# Substitutions in a minibinder against the peroxide stress protein YaaA

A histidine in a loop just ahead of a lysine-rich helix was the landmark of this site on YaaA, a peroxide stress protein from Lactobacillales. Its ring offered a binder both a surface to rest against and hydrogen-bonding partners. The binder was a miniprotein of 64 residues.

Target sequence, possibly one domain of the protein: MNIIISPSKEMTSTDSQQPAIHLYNGLQFRYLRENLTNEDFSFLNQQLHIISAEHGLLRPLDEIGAYRRDFTEKGLYKKWNDQIYQALVKEGRTILNVASDEFSKTITRYATPEDHIVSVSFFERDSEGHLKKHSTISKKGRGQLVNFIARKRVTNLTDIKSFTDMGYQFSETESGPINWVFIRPKGA

Starting binder sequence: MNKDDLLVILKIDEKDEFFNLLMDLLDSDGIKKVKVGDEEYVIVLLDEYEEAKEEAEEELKKEQ

Here is the predicted structure of the unmutated complex.
Amino acid sequence: MNIIISPSKEMTSTDSQQPAIHLYNGLQFRYLRENLTNEDFSFLNQQLHIISAEHGLLRPLDEIGAYRRDFTEKGLYKKWNDQIYQALVKEGRTILNVASDEFSKTITRYATPEDHIVSVSFFERDSEGHLKKHSTISKKGRGQLVNFIARKRVTNLTDIKSFTDMGYQFSETESGPINWVFIRPKGA
Amino acid sequence: MNKDDLLVILKIDEKDEFFNLLMDLLDSDGIKKVKVGDEEYVIVLLDEYEEAKEEAEEELKKEQ
Repeated sequence: MNIIISPSKEMTSTDSQQPAIHLYNGLQFRYLRENLTNEDFSFLNQQLHIISAEHGLLRPLDEIGAYRRDFTEKGLYKKWNDQIYQALVKEGRTILNVASDEFSKTITRYATPEDHIVSVSFFERDSEGHLKKHSTISKKGRGQLVNFIARKRVTNLTDIKSFTDMGYQFSETESGPINWVFIRPKGA
Repeated sequence: MNKDDLLVILKIDEKDEFFNLLMDLLDSDGIKKVKVGDEEYVIVLLDEYEEAKEEAEEELKKEQ
């Protein structure tokens, strides 16, 4: 199973290269790394890919330096074309998409019927019962799901539905075949 | 008017730590950049902004 995630604009302050999973320091990555060991990061390195507008497709333990670039820069989608997609499907065609649209577009735009891509979404239900999907909710949920995958040594899609950290539950009613929804009570 | 449709307009200030944290917390698909004269701004939904603002404020407190 291949897992894709977004990078982070917030990065650790350093002049040297370091593993991508430790360089990125935004909210998603702080939730992702919580209480993980080096063995957990080595496990993630077998399945997890970080999509970078600068570097293309990264593994967690690939050493990179700090950079400032995202796909809002004109012409970068055209520059990369299908190169990130082609690099990913060489590793396999079963894909768990945990990335935001900015980054997952580099994969989903080029998907074929041979590809099995499942996207995940994270919502909080407020006290009035309304479902909220804000950027911060999404980043926290994405990070926590990858943390769960590492801790539980998840290798297949069906086990993803068992994710219940932070009070999340898989929602049968809000989910489709390739669009899986997890909902938690606000404040849980 | 639905409160979920309200927008916030923020002047871009790449030298401001709080502004940069805020932009790191917001998905790029959830914001729109516009230029008015020589100034650049971002437009974001109020609900998105308020949640990101709270998180950015908490993050700055932890760094102090």

All complexes described here were modeled, and the binding outcomes drawn from them are predictions, not measurements.

In the starting design, D47, E48 and E51 of the binder's second helix gathered around that histidine, target H134. Farther along the helix, E55 paired with target K140 and E59 with target R30. The first helix laid L25 against target L27 and T136, and the following loop brought D27 to target S135, K139 and R142. Each new design was compared with the parent, meaning the best design up to that point.

## Design 1: L21K

L21K, in the binder's first helix, was predicted to improve binding. The leucine had only grazed target E10, whereas the lysine formed a salt bridge with it. The new positive charge also lay near target R30, but the attraction apparently outweighed that repulsion. A hydrophobic side chain has little to offer a carboxylate, so a charged partner plausibly made better use of the position. This design became the parent.

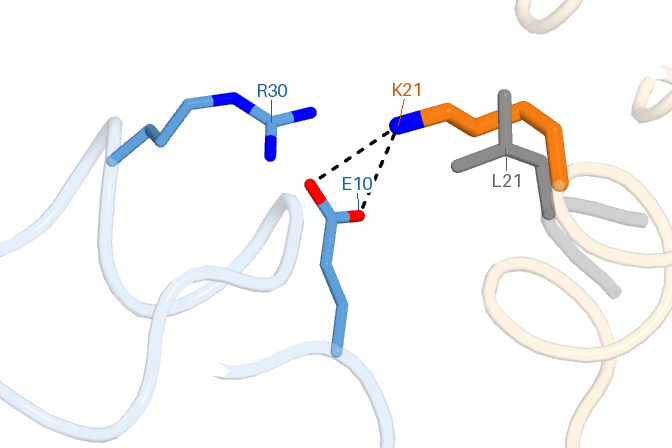
L21K beside target E10 and R30, with the old side chain in gray, the new one in orange and target residues in blue. Only one of the repeated predictions is pictured each time, with dashes for its possible hydrogen bonds; only those that persist from model to model count as bonds in the text.

## Design 2: D24E

D24E was predicted to leave binding about the same. In the first helix, the aspartate had rested against target E10, close to its negative charge. The longer glutamate lay against target K9 and E10 and hydrogen-bonded to their backbone. These added contacts brought no clear benefit, perhaps because holding a more flexible side chain in place has its own cost. The parent kept D24.

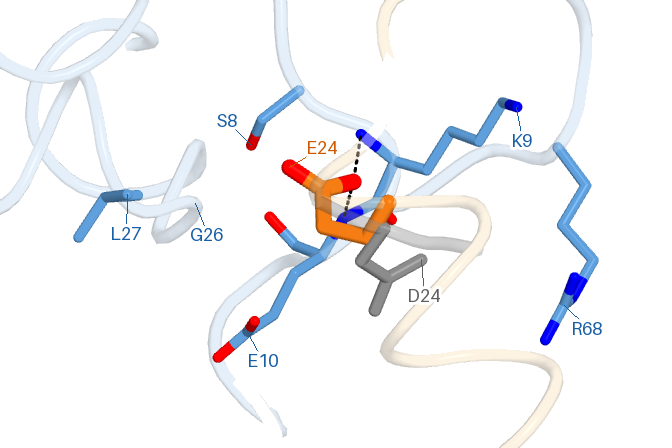
D24E with target residues including K9, E10 and L27.

## Design 3: K21H and D24I

Together, K21H and D24I were predicted to impair binding severely. The parent had faced target E10 with both of these first-helix residues, but the variant could not be placed reliably on the target, so its contacts were unknown. Histidine is shorter than lysine and mostly uncharged at neutral pH, making it a poor stand-in for the salt bridge. Isoleucine put a branched hydrocarbon beside a polar patch. Either could have been responsible, and both were discarded.

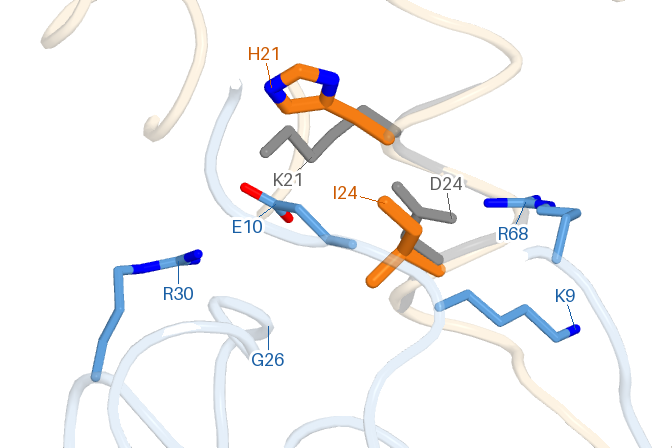
K21H and D24I laid onto the parent's pose, near target K9, E10 and R30.

## Design 4: E59K

The charge reversal E59K, in the second helix, was predicted to impair binding. The glutamate had paired with target R30 while sitting near the like charge of target E10. Lysine inverted this arrangement, pairing with E10 and lying against the positive R30. Meanwhile, binder K21 lost its own bridge to E10, and binder E51 slipped off target H134. The lysines may have competed for the same carboxylate, leaving little to compensate for the lost R30 pairing. E59 stayed.

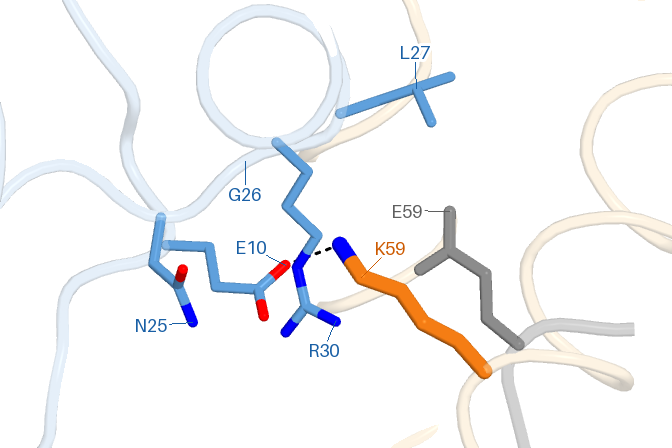
E59K with target residues including E10, L27 and R30.

## Design 5: E48Y and E51S

A large impairment of binding was predicted for E48Y combined with E51S. In the parent, both of these second-helix glutamates leaned on target H134, and E48 hydrogen-bonded to the side chain and backbone of target S135. The variant yielded no dependable model of the complex. A bulky tyrosine might have failed to reproduce those hydrogen bonds, and serine might have been too short to reach the histidine, but their effects could not be separated. Neither was kept.

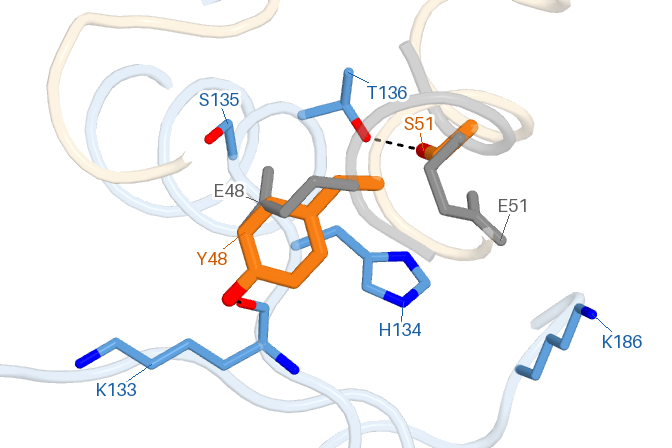
E48Y and E51S beside target H134, S135, T136 and K186.

## Design 6: E55Y

E55Y was predicted to impair binding. This second-helix glutamate had lain against target L27 and T136 while its charged tip paired with target K140. Tyrosine preserved the packing but offered K140 only a neutral hydrogen bond, and binder E51 lost touch with target H134. The position seemed to benefit from a charge as well as a close fit, and the parent was unchanged.

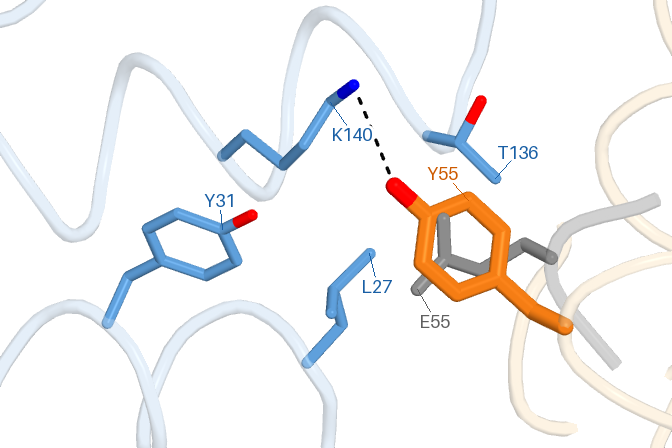
E55Y among target L27, Y31, T136 and K140.

## Design 7: D27E and E51Y

The pair D27E and E51Y was predicted to improve binding. In the binder's loop, E27 kept the aspartate's packing and backbone hydrogen bond with target S135 and its salt bridge with target R142, but gave up the bridge to target K139. That lysine instead formed hydrogen bonds with the backbone of binder D24 and L25.

In the second helix, E51 had rested on target H134 alone, whereas the broad ring of Y51 covered target I137 as well. Binder E48 also gained a hydrogen bond to H134. Better hydrophobic coverage and a rearranged hydrogen-bond network were both plausible contributors, so neither substitution could take the credit alone. Both joined L21K in the new parent.

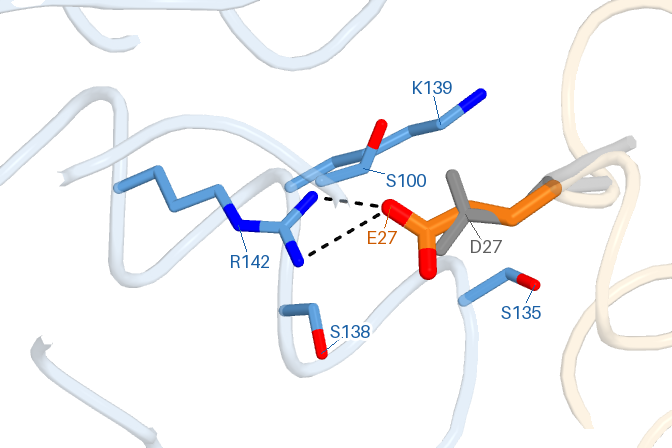
D27E near target S135, S138, K139 and R142.

## Design 8: E55Y

On the new parent, E55Y was predicted to impair binding greatly. The tyrosine touched only target L27, giving up the glutamate's contact with target T136 and its salt bridge to target K140. This time no hydrogen bond replaced the bridge, which might explain the heavier penalty. The same substitution could evidently sit differently once its neighbors had changed. E55 was retained.

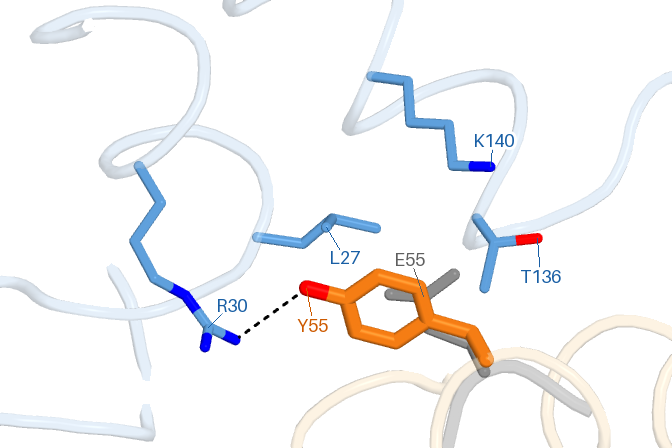
E55Y with target L27, R30, T136 and K140.

## Design 9: E59A

Trimming the side chain with E59A was predicted to impair binding. Alanine made no lasting contact with the target, so the repulsion from target E10 disappeared along with the salt bridge to target R30. Binder E48 also lost its hydrogen bond to target H134 and its packing against target S135. The R30 pairing appeared to be worth more than the nearby like charge cost, and the alanine was rejected.

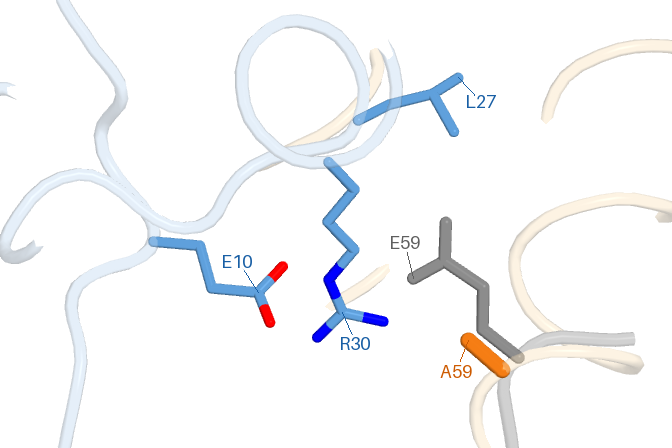
E59A near target E10, L27 and R30.

## Design 10: S28E and E48P

S28E with E48P was predicted to impair binding drastically, and the variant's position on the target was left uncertain. The loop serine had hydrogen-bonded to target E102, so a glutamate there risked setting acid against acid. Proline removed the carboxylate that had engaged target H134 and S135, and, lacking an amide hydrogen, it could also have distorted the second helix. Each substitution had a plausible liability, and neither was carried forward.

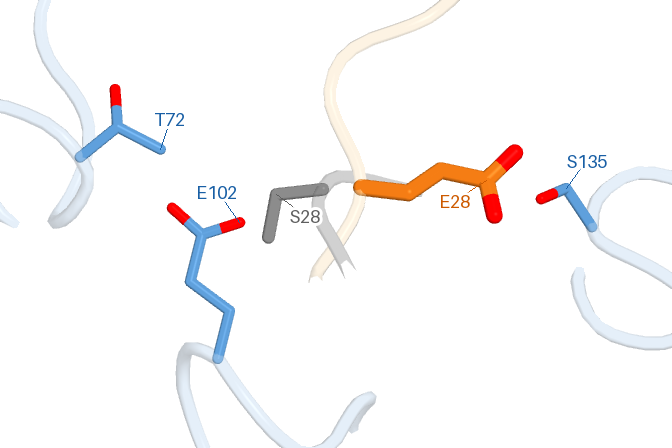
S28E laid onto the parent's pose, beside target T72, E102 and S135.

## Design 11: L25Q

For L25Q, in the first helix, the prediction was a large impairment of binding. Leucine had nestled against target L27 and T136, with its backbone hydrogen-bonded to target K139. Glutamine held only the L27 contact. Although similar in size, it carries a polar amide, which probably suited this small hydrophobic patch poorly. The loss of the K139 bond showed that a side-chain change could disturb a main-chain contact too. L25 remained.

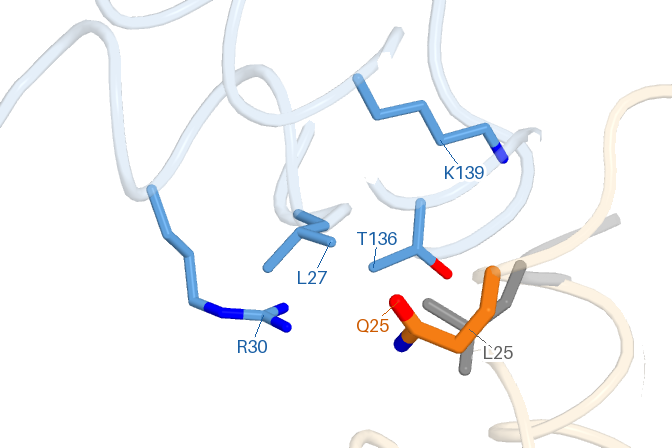
L25Q among target L27, R30, T136 and K139.

## Design 12: E59S

E59S was predicted to impair binding. Serine only brushed target R30, where glutamate had formed a salt bridge. Binder D24 gained hydrogen bonds to the backbone of target K9 and E10, but the binder's backbone bonds to target K139 vanished, as did the hydrogen bond from binder E48 to target H134. Lysine, alanine and serine had all forfeited the R30 bridge, suggesting that position 59 needed a negative charge with enough reach. The parent stood.

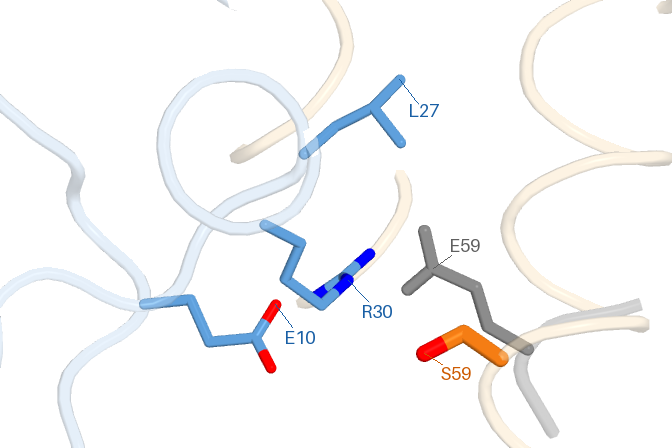
E59S with target E10, L27 and R30.

## Design 13: L26E and Y51E

Combining L26E with the reversion Y51E was predicted to impair binding sharply. The loop leucine had made only glancing contact with target K9, S135 and K139, and its replacement hydrogen-bonded to S135. E51 stayed on target H134 and formed a salt bridge with target K186, but no longer covered target I137. Binder L25 also lost its backbone bond to K139.

The new polar contacts evidently did not make up for what was lost. The uncovered I137 was one possible cause, and disturbance of the loop by a new charge was another. Both substitutions were dropped.

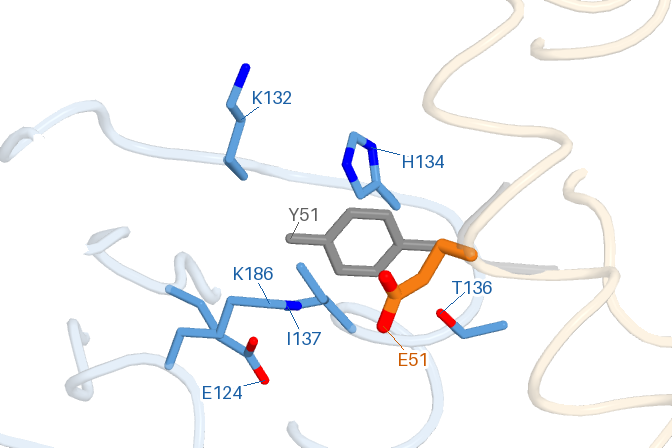
Y51E with target residues including H134, I137 and K186.

## Design 14: K21R and L25E

K21R and L25E, both in the first helix, were predicted to impair binding by a wide margin. Arginine kept the positive charge but scarcely reached target E10, losing the lysine's salt bridge. E25 retained the backbone bond to target K139, yet abandoned target L27 and T136 and brought a negative charge near E10. Binder K62 also came near the like charge of target R30. The result echoed L25Q, although the arginine may have shared the blame. The parent kept K21 and L25.

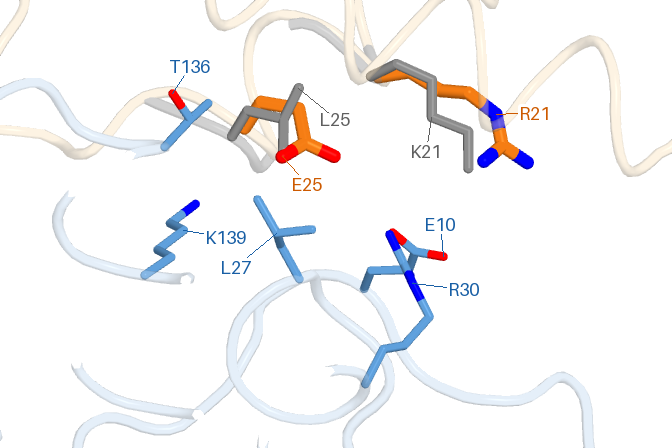
K21R and L25E near target E10, L27, R30, T136 and K139.

## Design 15: D47Q

Neutralizing a second-helix charge with D47Q was predicted to impair binding. Glutamine still rested on target H134 but could not replace the aspartate's salt bridge with target K132. The hydrogen bond from binder E48 to H134 also disappeared, along with the backbone bonds from binder D24 and L25 to target K139. The bridge may therefore have helped hold the wider interface in register. D47 was kept.

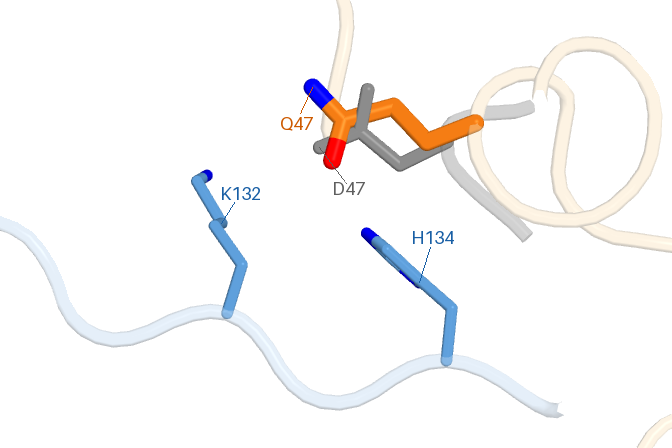
D47Q beside target K132 and H134.

## Design 16: E27L

E27L was predicted to impair binding substantially. The leucine in the binder's loop kept the packing and backbone hydrogen bond with target S135 and added contact with target K139. However, the salt bridge to target R142 was gone, and binder L25 drew away from target T136. Both aspartate and glutamate had paired with R142, so this basic pocket appeared to favor a carboxylate over extra hydrophobic contact. The parent was unchanged.

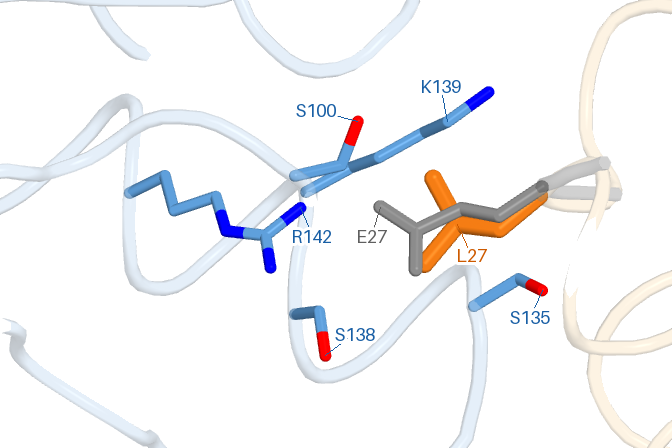
E27L among target S135, S138, K139 and R142.

## Design 17: I12V

I12V was predicted to improve binding. Neither the isoleucine nor the smaller valine at this binder loop position made sustained contact with the target, so direct contacts did not explain the gain. A subtle change in the binder's own packing was possible but unproven. The substitution was kept.

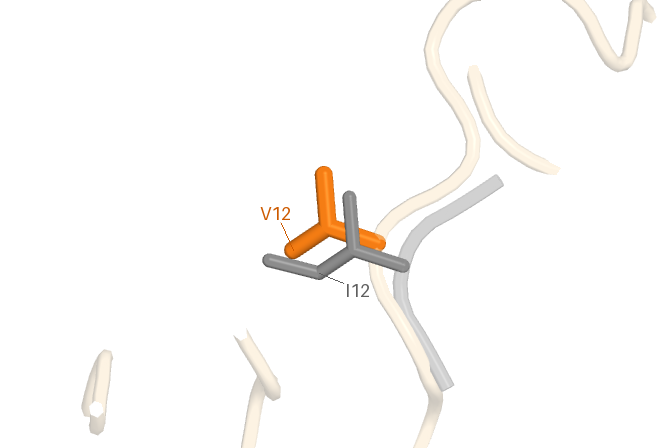
I12V, with no target residue close enough to be drawn.

## The resulting binder

The best design overall carried I12V, L21K, D27E and E51Y. It was predicted to bind far better than the starting design, and its interface was modeled with confidence. In that model, binder D47 also hydrogen-bonded to target H134, and binder Y51 to target K186.

Final binder sequence: MNKDDLLVILKVDEKDEFFNKLMDLLESDGIKKVKVGDEEYVIVLLDEYEYAKEEAEEELKKEQ

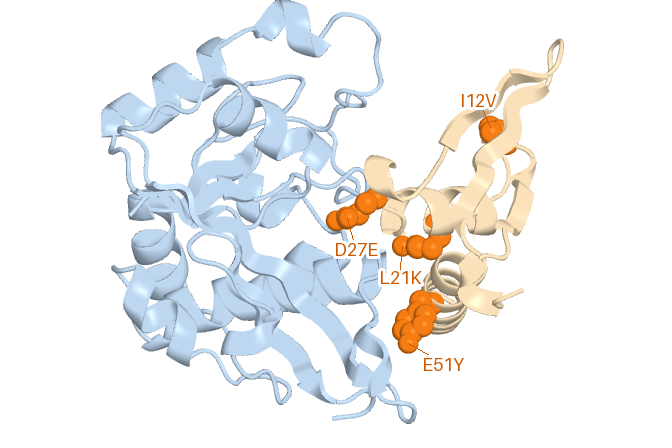
The whole final complex, with the target in pale blue, the binder in pale orange and the side chains that differ from the start as orange spheres.

## What this target wants from a binder

The predictions favored acidic side chains matched to the target's basic residues: binder E27 with target R142, D47 with K132, E55 with K140 and E59 with R30. Target E10 called for the opposite charge, best supplied by lysine at binder position 21.

Between these salt bridges, the models favored a hydrophobic residue, binder L25, against target L27 and T136. The best design also used an aromatic Y51 across target H134 and I137, and E48 to hydrogen-bond with target H134 and S135, though positions 48 and 51 were only ever changed alongside others. Binder position 24 accepted either acid, and valine was preferred to isoleucine at position 12, away from the interface.

The predictions argued against polar side chains at binder position 25, against proline within the second helix (tested only in a pair), and above all against removing the paired carboxylates, even for a new hydrogen bond, extra packing or relief from a nearby like charge.